# Substitutions in a minibinder against a MarR family regulator

The target was a DNA-binding MarR family transcriptional regulator from Actinomycetes.

Target sequence: MAEEAAPRQRFGSSDVLIDELFDTTHRVRTFVDGRLREHGASVARLRTLRVLALADGPLRMRDLAEHVGNAPRTTTTIVDSLERDGLLARVRHPTDRRAFLLTLTPEGERRHREAEELDRAALAVATGALGGAEREQLRVLLGRIRSAVADGSGGSGSGGGGSSDGGDDTDG

Starting binder: GESKAEKILALLVAYDKAMNQFDNIAEAIEIPKEENGDDDDAKEILEKLLKKVKEKRDEAHEEFKSQFKSILRSNS

A model of the two together, with the target as the first chain:
């Protein structure tokens, strides 16, 4: 009669939840990036367009780099590519004539909206295994975790900039 | 001192920044890789670099998970 100790995983149930949360987020992020790349976008390009679309006016390169992840050289490479594609432009700074600011072109704004739609569609596919009640339950549970994390900051408007309000009518 | 909630928030901010940084680096490699599609030597070098970036991203991901769990287990 073999006596076996209970698996240590049972004593680490919070560890399993954290593993699942981070691993799922990572896999969803990768899936979304793949879908965006099929349509000439990427998570990195979408983030750059999104920062410019939401900004209160044109941005300096260093301000954009700070918003997208503090990688000036890599940010410049992405910005130069977006400019070559006609999605953003440099405009002259209104009070510093030697400075240029970055802003979306009309095509850049259109591509931002398209990429946001693709992002939302990819996320819908990723959650497609879940029924409506399960999605609502998951949303509530994730919200409770976010609230617990945010309580110590006292911050209003925690800035998860995901445009997830897609109460769209579907033809189904 | 710094509360558990403040530590967790700071860690989540750092995680998001790190993952975004890896995404940006990967895109900056993909751009010249696509531009050099006919140069097999250049493409191979860039593919190897991209693979290394993705490996570092996975390592960072695991490290952030470990740090998150450590904060959750601590009493503050």
């Amino acid at each position: 009669m073999a006596e076996e100790a209970a698996p240590r995983q049972r004593f680490g149930s919070s560890d399993v939840l954290i593993d699942e949360l981070f691993d799922t987020t990572h896999r969803v992020r990768t899936f979304v990036d793949g879908r965006l790349r099929e349509h000439g976008a990427s998570v990195a390009r979408l983030r750059t367009l999104r920062v410019l679309a939401l900004a209160d006016g044109p941005l300096r390169m260093r301000d954009l780099a700070e918003h997208v992840g503090n990688a000036p050289r890599t940010t410049t490479t992405i910005v130069d590519s977006l400019e070559r594609d006609g999605l953003l432009a440099r405009v002259r700074h209104p009070t510093d004539r030697r400075a240029f600011l970055l802003t979306l072109t009309p095509e850049g704004e259109r591509r931002h909206r398209e990429a946001e739609e693709l992002d939302r569609a990819a996320l819908a596919v990723a959650t497609g295994a879940l029924g409506g009640a399960e999605r609502e339950q998951l949303r509530v549970l994730l919200g409770r975790i976010r609230s617990a994390v945010a309580d110590g900051s006292g911050g209003s408007g925690s800035g998860g900039g995901g445009s997830s309000d897609g109460g769209d009518d579907t033809d189904g | 001192g710094e509360s558990k909630a403040e530590k967790i928030l700071a860690l989540l901010v750092a995680y998001d920044k790190a993952m975004n940084q890896f995404d940006n680096i990967a895109e900056a490699i993909e751009i010249p890789k696509e531009e050099n599609g006919d140069d097999d030597d250049a493409k191979e070098i860039l593919e190897k670099l991209l693979k290394k970036v993705k490996e570092k991203r996975d390592e960072a991901h695991e490290e952030f998970k470990s740090q998150f769990k450590s904060i959750l287990r601590s009493n503050s």

All structures, and all gains or losses in binding, were computed rather than measured.

## R57→H and L72→Y

Predicted affinity was severely compromised by R57→H with L72→Y. In the starting binder's second helix, R57 lay against target H26 and L72 against target I18. Histidine may have lacked arginine's reach, or tyrosine may have crowded an aliphatic contact, but the mutant yielded no reliable complex in which to check.

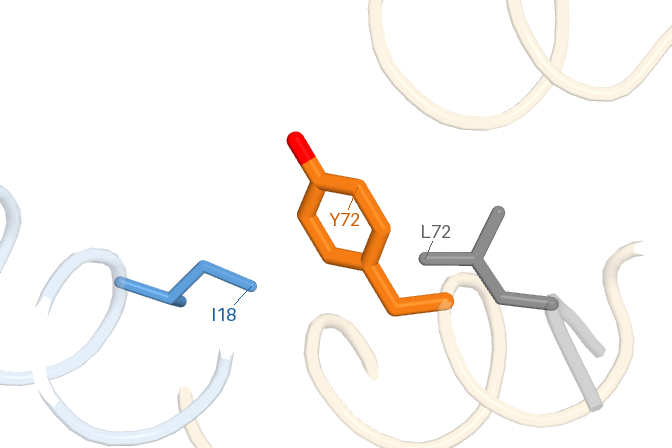
Binder L72→Y beside target I18, with the old side chain gray, the new one orange and target residues blue. In every panel, a dashed line is a polar contact in that particular model; the text counts only contacts that most of the models share.

## A5→I and E30→L

The A5→I, E30→L mutant was predicted to bind far worse than the starting design. In the first helix, A5 nestled against target V149, while E30 grazed target R37. A branched side chain might not fit the alanine's space, and leucine gave up a charge complementary to arginine. The mutant's placement was uncertain.

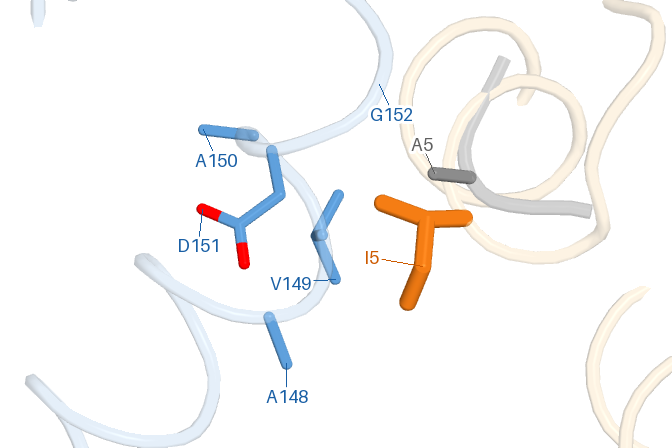
Binder A5→I, overlaid on the earlier pose, near target A148, V149 and G152.

## S3→V and E62→D

Modelling placed S3→V with E62→D far below the current lead, still the starting design. S3, in the N-terminal loop, had no lasting target contact. E62, in the second helix, sat near the like-charged target D23, and aspartate kept that charge. These contacts did not explain the loss of a credible binding mode.

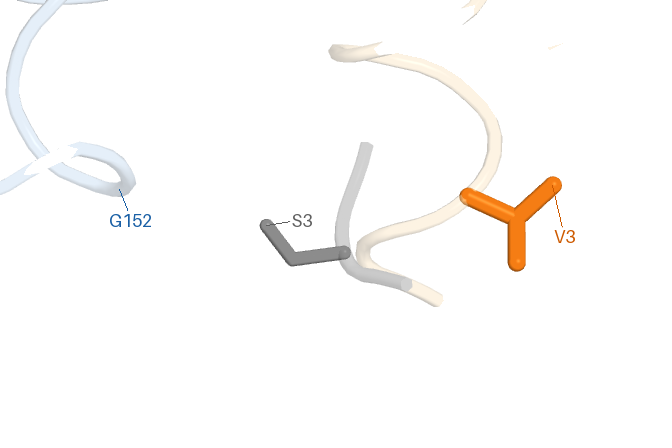
Binder S3→V, overlaid on the earlier pose, near target G152.

## L72→R and R73→Q

With L72→R and R73→Q, predicted engagement with the target faded. Near the end of the second helix, L72 had covered target I18 and R73 had formed a salt bridge with target D15. The mutant, which could not be placed reliably, put a charge at the hydrophobic position and removed one from the ionic position. Either mismatch could have mattered.

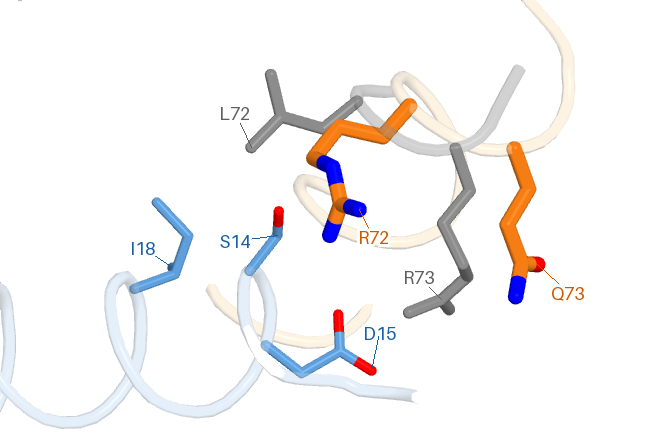
Binder L72→R and R73→Q, overlaid on the earlier pose, near target S14, D15 and I18.

## R57→F and H61→K

R57→F and H61→K together were expected to lower affinity sharply. Binder R57 and H61, a helical turn apart, both touched target H26; H61 also met target F22 and hydrogen-bonded to target D23. No dependable complex emerged. Phenylalanine offered no polar group at 57, and a long, charged lysine may have fitted poorly at 61.

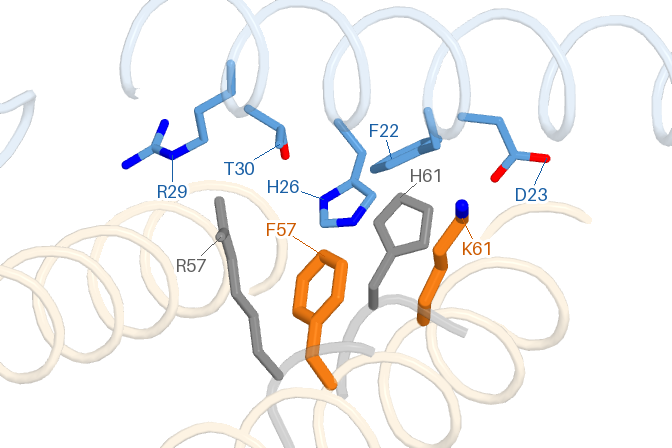
Binder R57→F and H61→K, overlaid on the earlier pose, near target F22, D23 and H26.

## A5→L and R57→H

With A5→L and R57→H, the modelled complex seemed much more loosely bound. Its geometry was too uncertain to show what became of the contacts from binder A5 to target V149 and binder R57 to target H26. Enlarging A5 and shortening R57 had each accompanied an earlier loss, so both remained suspect.

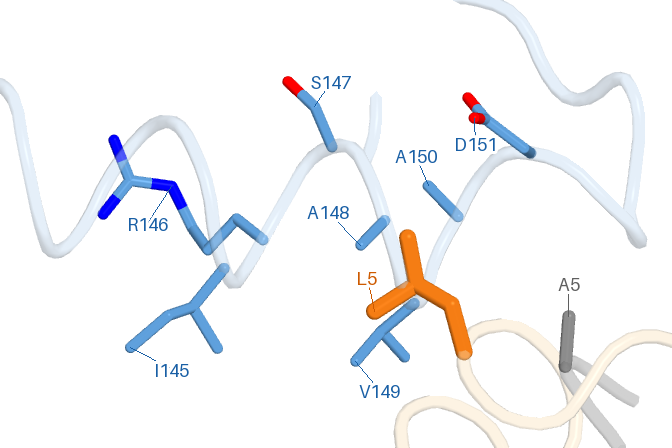
Binder A5→L, overlaid on the earlier pose, near target I145, A148 and V149.

## E27→N, I31→Y and E62→Q

Predicted affinity fell steeply for E27→N, I31→Y and E62→Q. In the first helix, E27 had paired with target R37, hydrogen-bonded to target S42 and rested on target A44, R45 and I78. The binder's loop residue I31 lay across target T77, I78 and S81. Losing E27's charge and reach, or adding bulk at 31, may have outweighed any relief from neutralizing E62 near target D23. No clear binding mode remained.

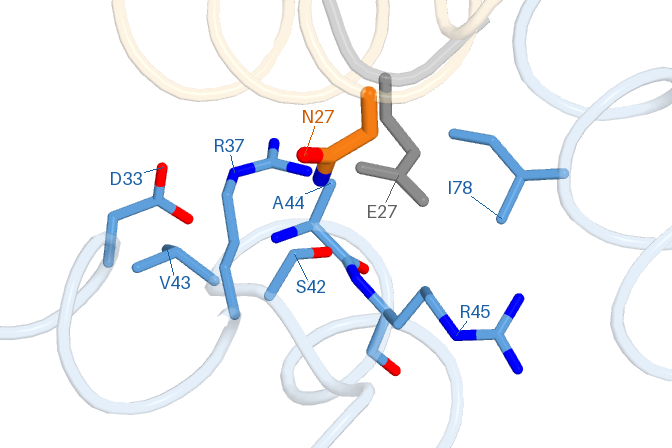
Binder E27→N, overlaid on the earlier pose, near target R37, S42, R45 and I78.

## L9→Q and S66→G

The L9→Q, S66→G mutant was predicted to bind better, and became the current lead. L9, in the first helix, had only brushed target V149, and S66, in the second, had no persistent target contact. Neither replacement held on to the target.

New contacts appeared elsewhere: binder D16 formed a salt bridge with target R29, binder Q21 hydrogen-bonded to the backbone of target G69, and binder D23 met target V43. The benefit was probably indirect, perhaps through a small shift in how the helices sat.

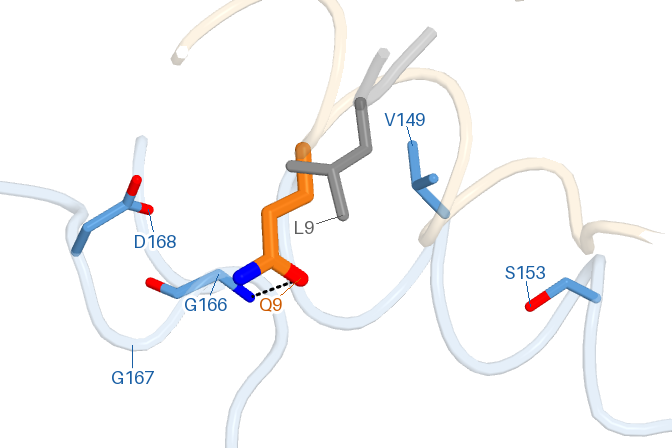
Binder L9→Q near target V149 and S153.

## D23→L and F68→M

Calculation placed D23→L with F68→M far below the current lead. Binder D23, in the first helix, had formed salt bridges with target R29 and R47, while binder F68 covered target I18 and F22. The mutant had no trustworthy pose. Methionine preserved hydrophobic character, whereas leucine could not pair with arginines, making D23→L the likelier cause.

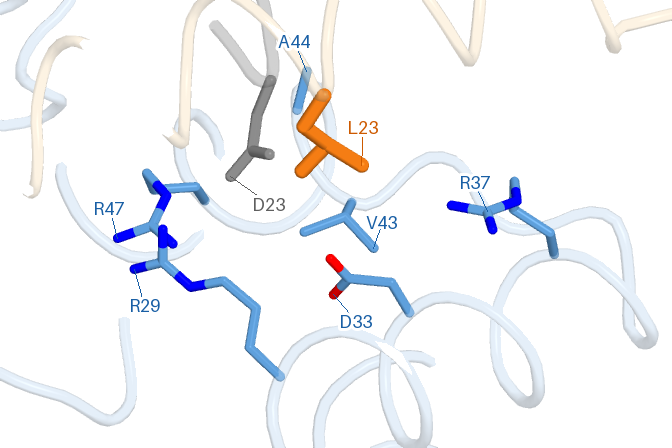
Binder D23→L near target R29, V43 and R47.

## Y15→R, N20→S and I31→L

Predicted engagement dropped heavily with Y15→R, N20→S and I31→L. Binder Y15 had leaned on target F22, binder N20 had hydrogen-bonded to target R29 and R47, and binder I31 had met target T77, I78 and S81. The substitutions removed an aromatic ring, shortened a polar side chain and moved a hydrophobic branch. With no settled complex, their effects could not be separated.

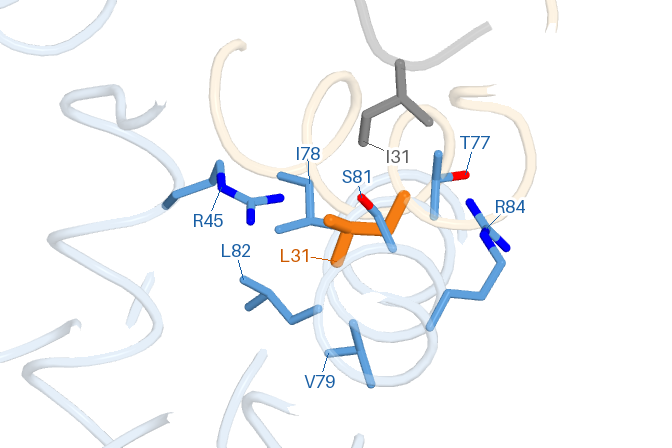
Binder I31→L, overlaid on the earlier pose, near target T77, I78 and S81.

## D23→H and F68→L

D23→H and F68→L were expected to reduce affinity greatly. The mutant could not be positioned with confidence. Histidine, though polar, lacked the negative charge that binder D23 presented to target R29 and R47, suggesting that polarity alone was insufficient. The smaller leucine at 68 may also have covered target I18 and F22 less fully.

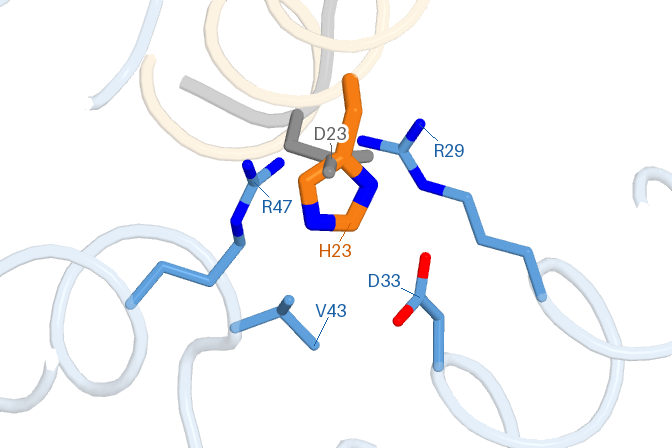
Binder D23→H near target R29, D33 and R47.

## N24→L and F68→M

With N24→L and F68→M, the modelled complex seemed more tightly bound, and this mutant became the current lead. In the first helix, N24 had hydrogen-bonded to the backbone of target V68 and touched target N70 and I78. Leucine exchanged that bond for packing against target V68, G69 and I78, a patch that plausibly suited a nonpolar side chain.

Binder M68 kept the contacts with target I18 and F22, which pointed further to D23→L in the earlier loss. Binder A28 also gained contact with target T74, as did binder K65 with target D23.

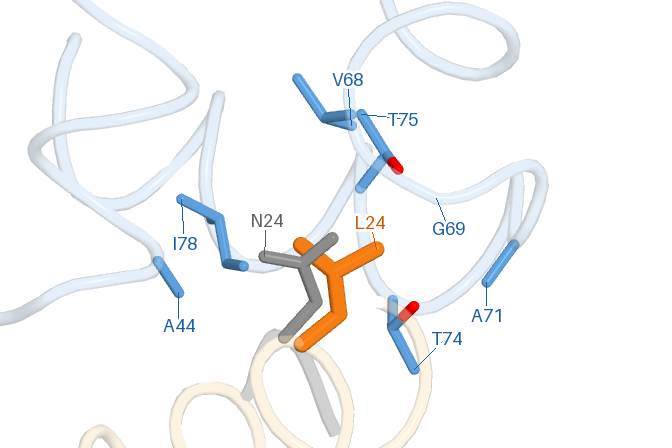
Binder N24→L near target V68, G69 and I78.

## D23→L and R57→F

Predicted affinity was badly compromised by D23→L with R57→F, and no convincing complex formed in the model. Leucine again removed the binder's carboxylate from between target R29 and R47, while phenylalanine replaced the arginine lying on target H26. Both substitutions had appeared in earlier losses, and neither was isolated here.

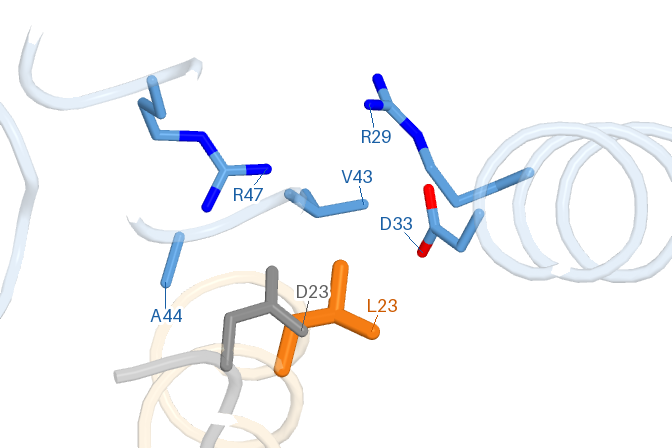
Binder D23→L near target R29, A44 and R47.

## D23→L and H61→N

The D23→L, H61→N mutant was predicted to bind far worse than the current lead. Asparagine at 61 could in principle keep histidine's hydrogen bond to target D23, though with less surface for target F22 and H26. Leucine at 23 could not keep the salt bridges to target R29 and R47, the more plausible reason that the pose became uncertain.

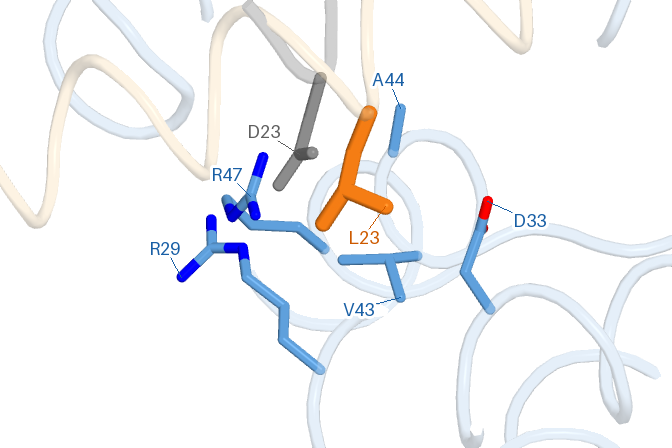
Binder D23→L, overlaid on the earlier pose, near target R29, V43 and R47.

## L24→A, E30→R and H61→N

Modelling placed L24→A, E30→R and H61→N above the current lead, and all three were carried forward. Binder N61 kept the hydrogen bond to target D23 and the contact with target H26, though not with F22, so asparagine was tolerated here.

The contacts did not explain the gain. Alanine traded leucine's packing for glancing contact with target A44, N70, T74 and I78, and binder R30 lay against the like-charged target R37. Binder E27 and E35 lost their salt bridges to target R37 and R84, respectively, and binder A28 lost contact with target T74.

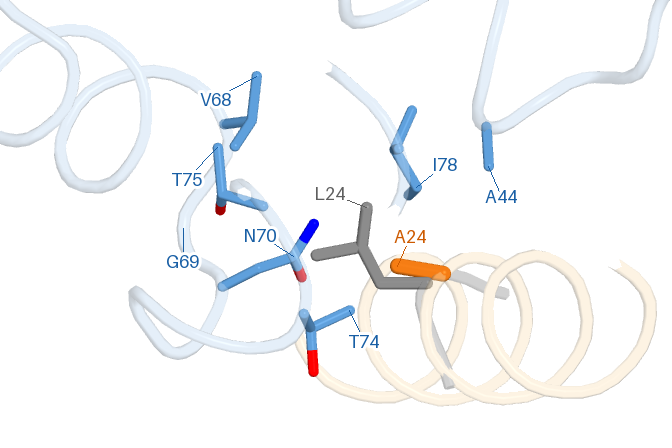
Binder L24→A near target A44, N70, T74 and I78.

## I25→K and A28→E

Predicted engagement intensified with I25→K and A28→E, and both were kept. In the first helix, K25 only skimmed target T74, as isoleucine had. A28 had rested on target T77; glutamate retained that contact and also reached target T74, packing against it and forming a hydrogen bond. A carboxylate suits a threonine hydroxyl, so this bond may have contributed, although it was not tested alone. Binder A5 also gained contact with target G152.

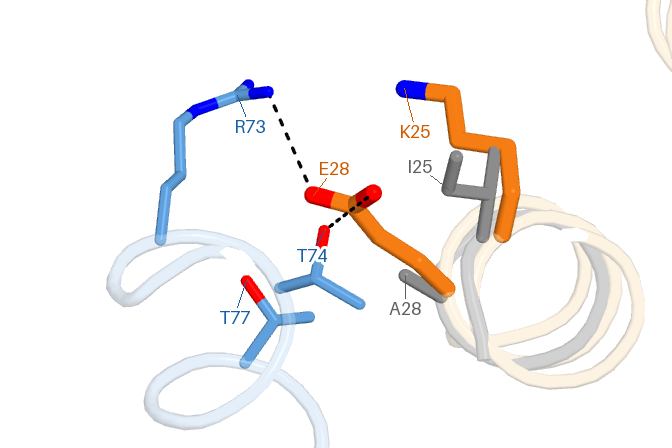
Binder I25→K and A28→E near target R73, T74 and T77.

## The resulting design

This last mutant was the best overall, with a confidently modelled interface and far better predicted binding than the start. It carried L9→Q, N24→A, I25→K, A28→E, E30→R, H61→N, S66→G and F68→M.

Final binder: GESKAEKIQALLVAYDKAMNQFDAKAEEIRIPKEENGDDDDAKEILEKLLKKVKEKRDEANEEFKGQMKSILRSNS

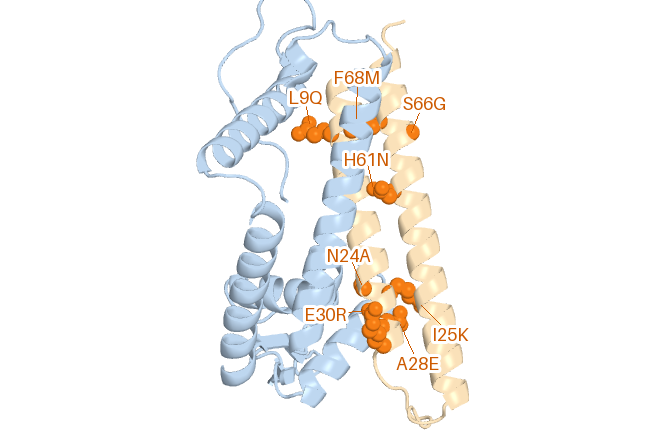
The final complex, with the target pale blue, the binder pale orange and side chains that differ from the start as orange spheres.

## What the predictions favor

On the binder's first helix, the predictions favored acidic and polar groups facing the target's arginines: D23 and N20 at target R29, and E27 at target S42 and R45. Every mutant lacking binder D23 fared far worse. Nearby, the favored design used E28 to hydrogen-bond to target T74 and the branched I31 to cover target T77, I78 and S81.

Target I18 and F22 were best served by hydrophobic side chains: binder Y15, F64, L72 and either phenylalanine or methionine at 68. Beside them, basic binder residues K65, K69 and R73 paired with target D15, D19 and D23. Polar binder residues R57, D58 and N61 surrounded target H26, and the small A5, with I8, met target V149.

The predictions argued against neutralizing binder D23 and, less firmly, against enlarging A5 or replacing E27, I31, R57 or L72. Position 24 was more permissive, accepting asparagine, leucine or alanine. Because every mutant combined substitutions, these preferences remain inferences.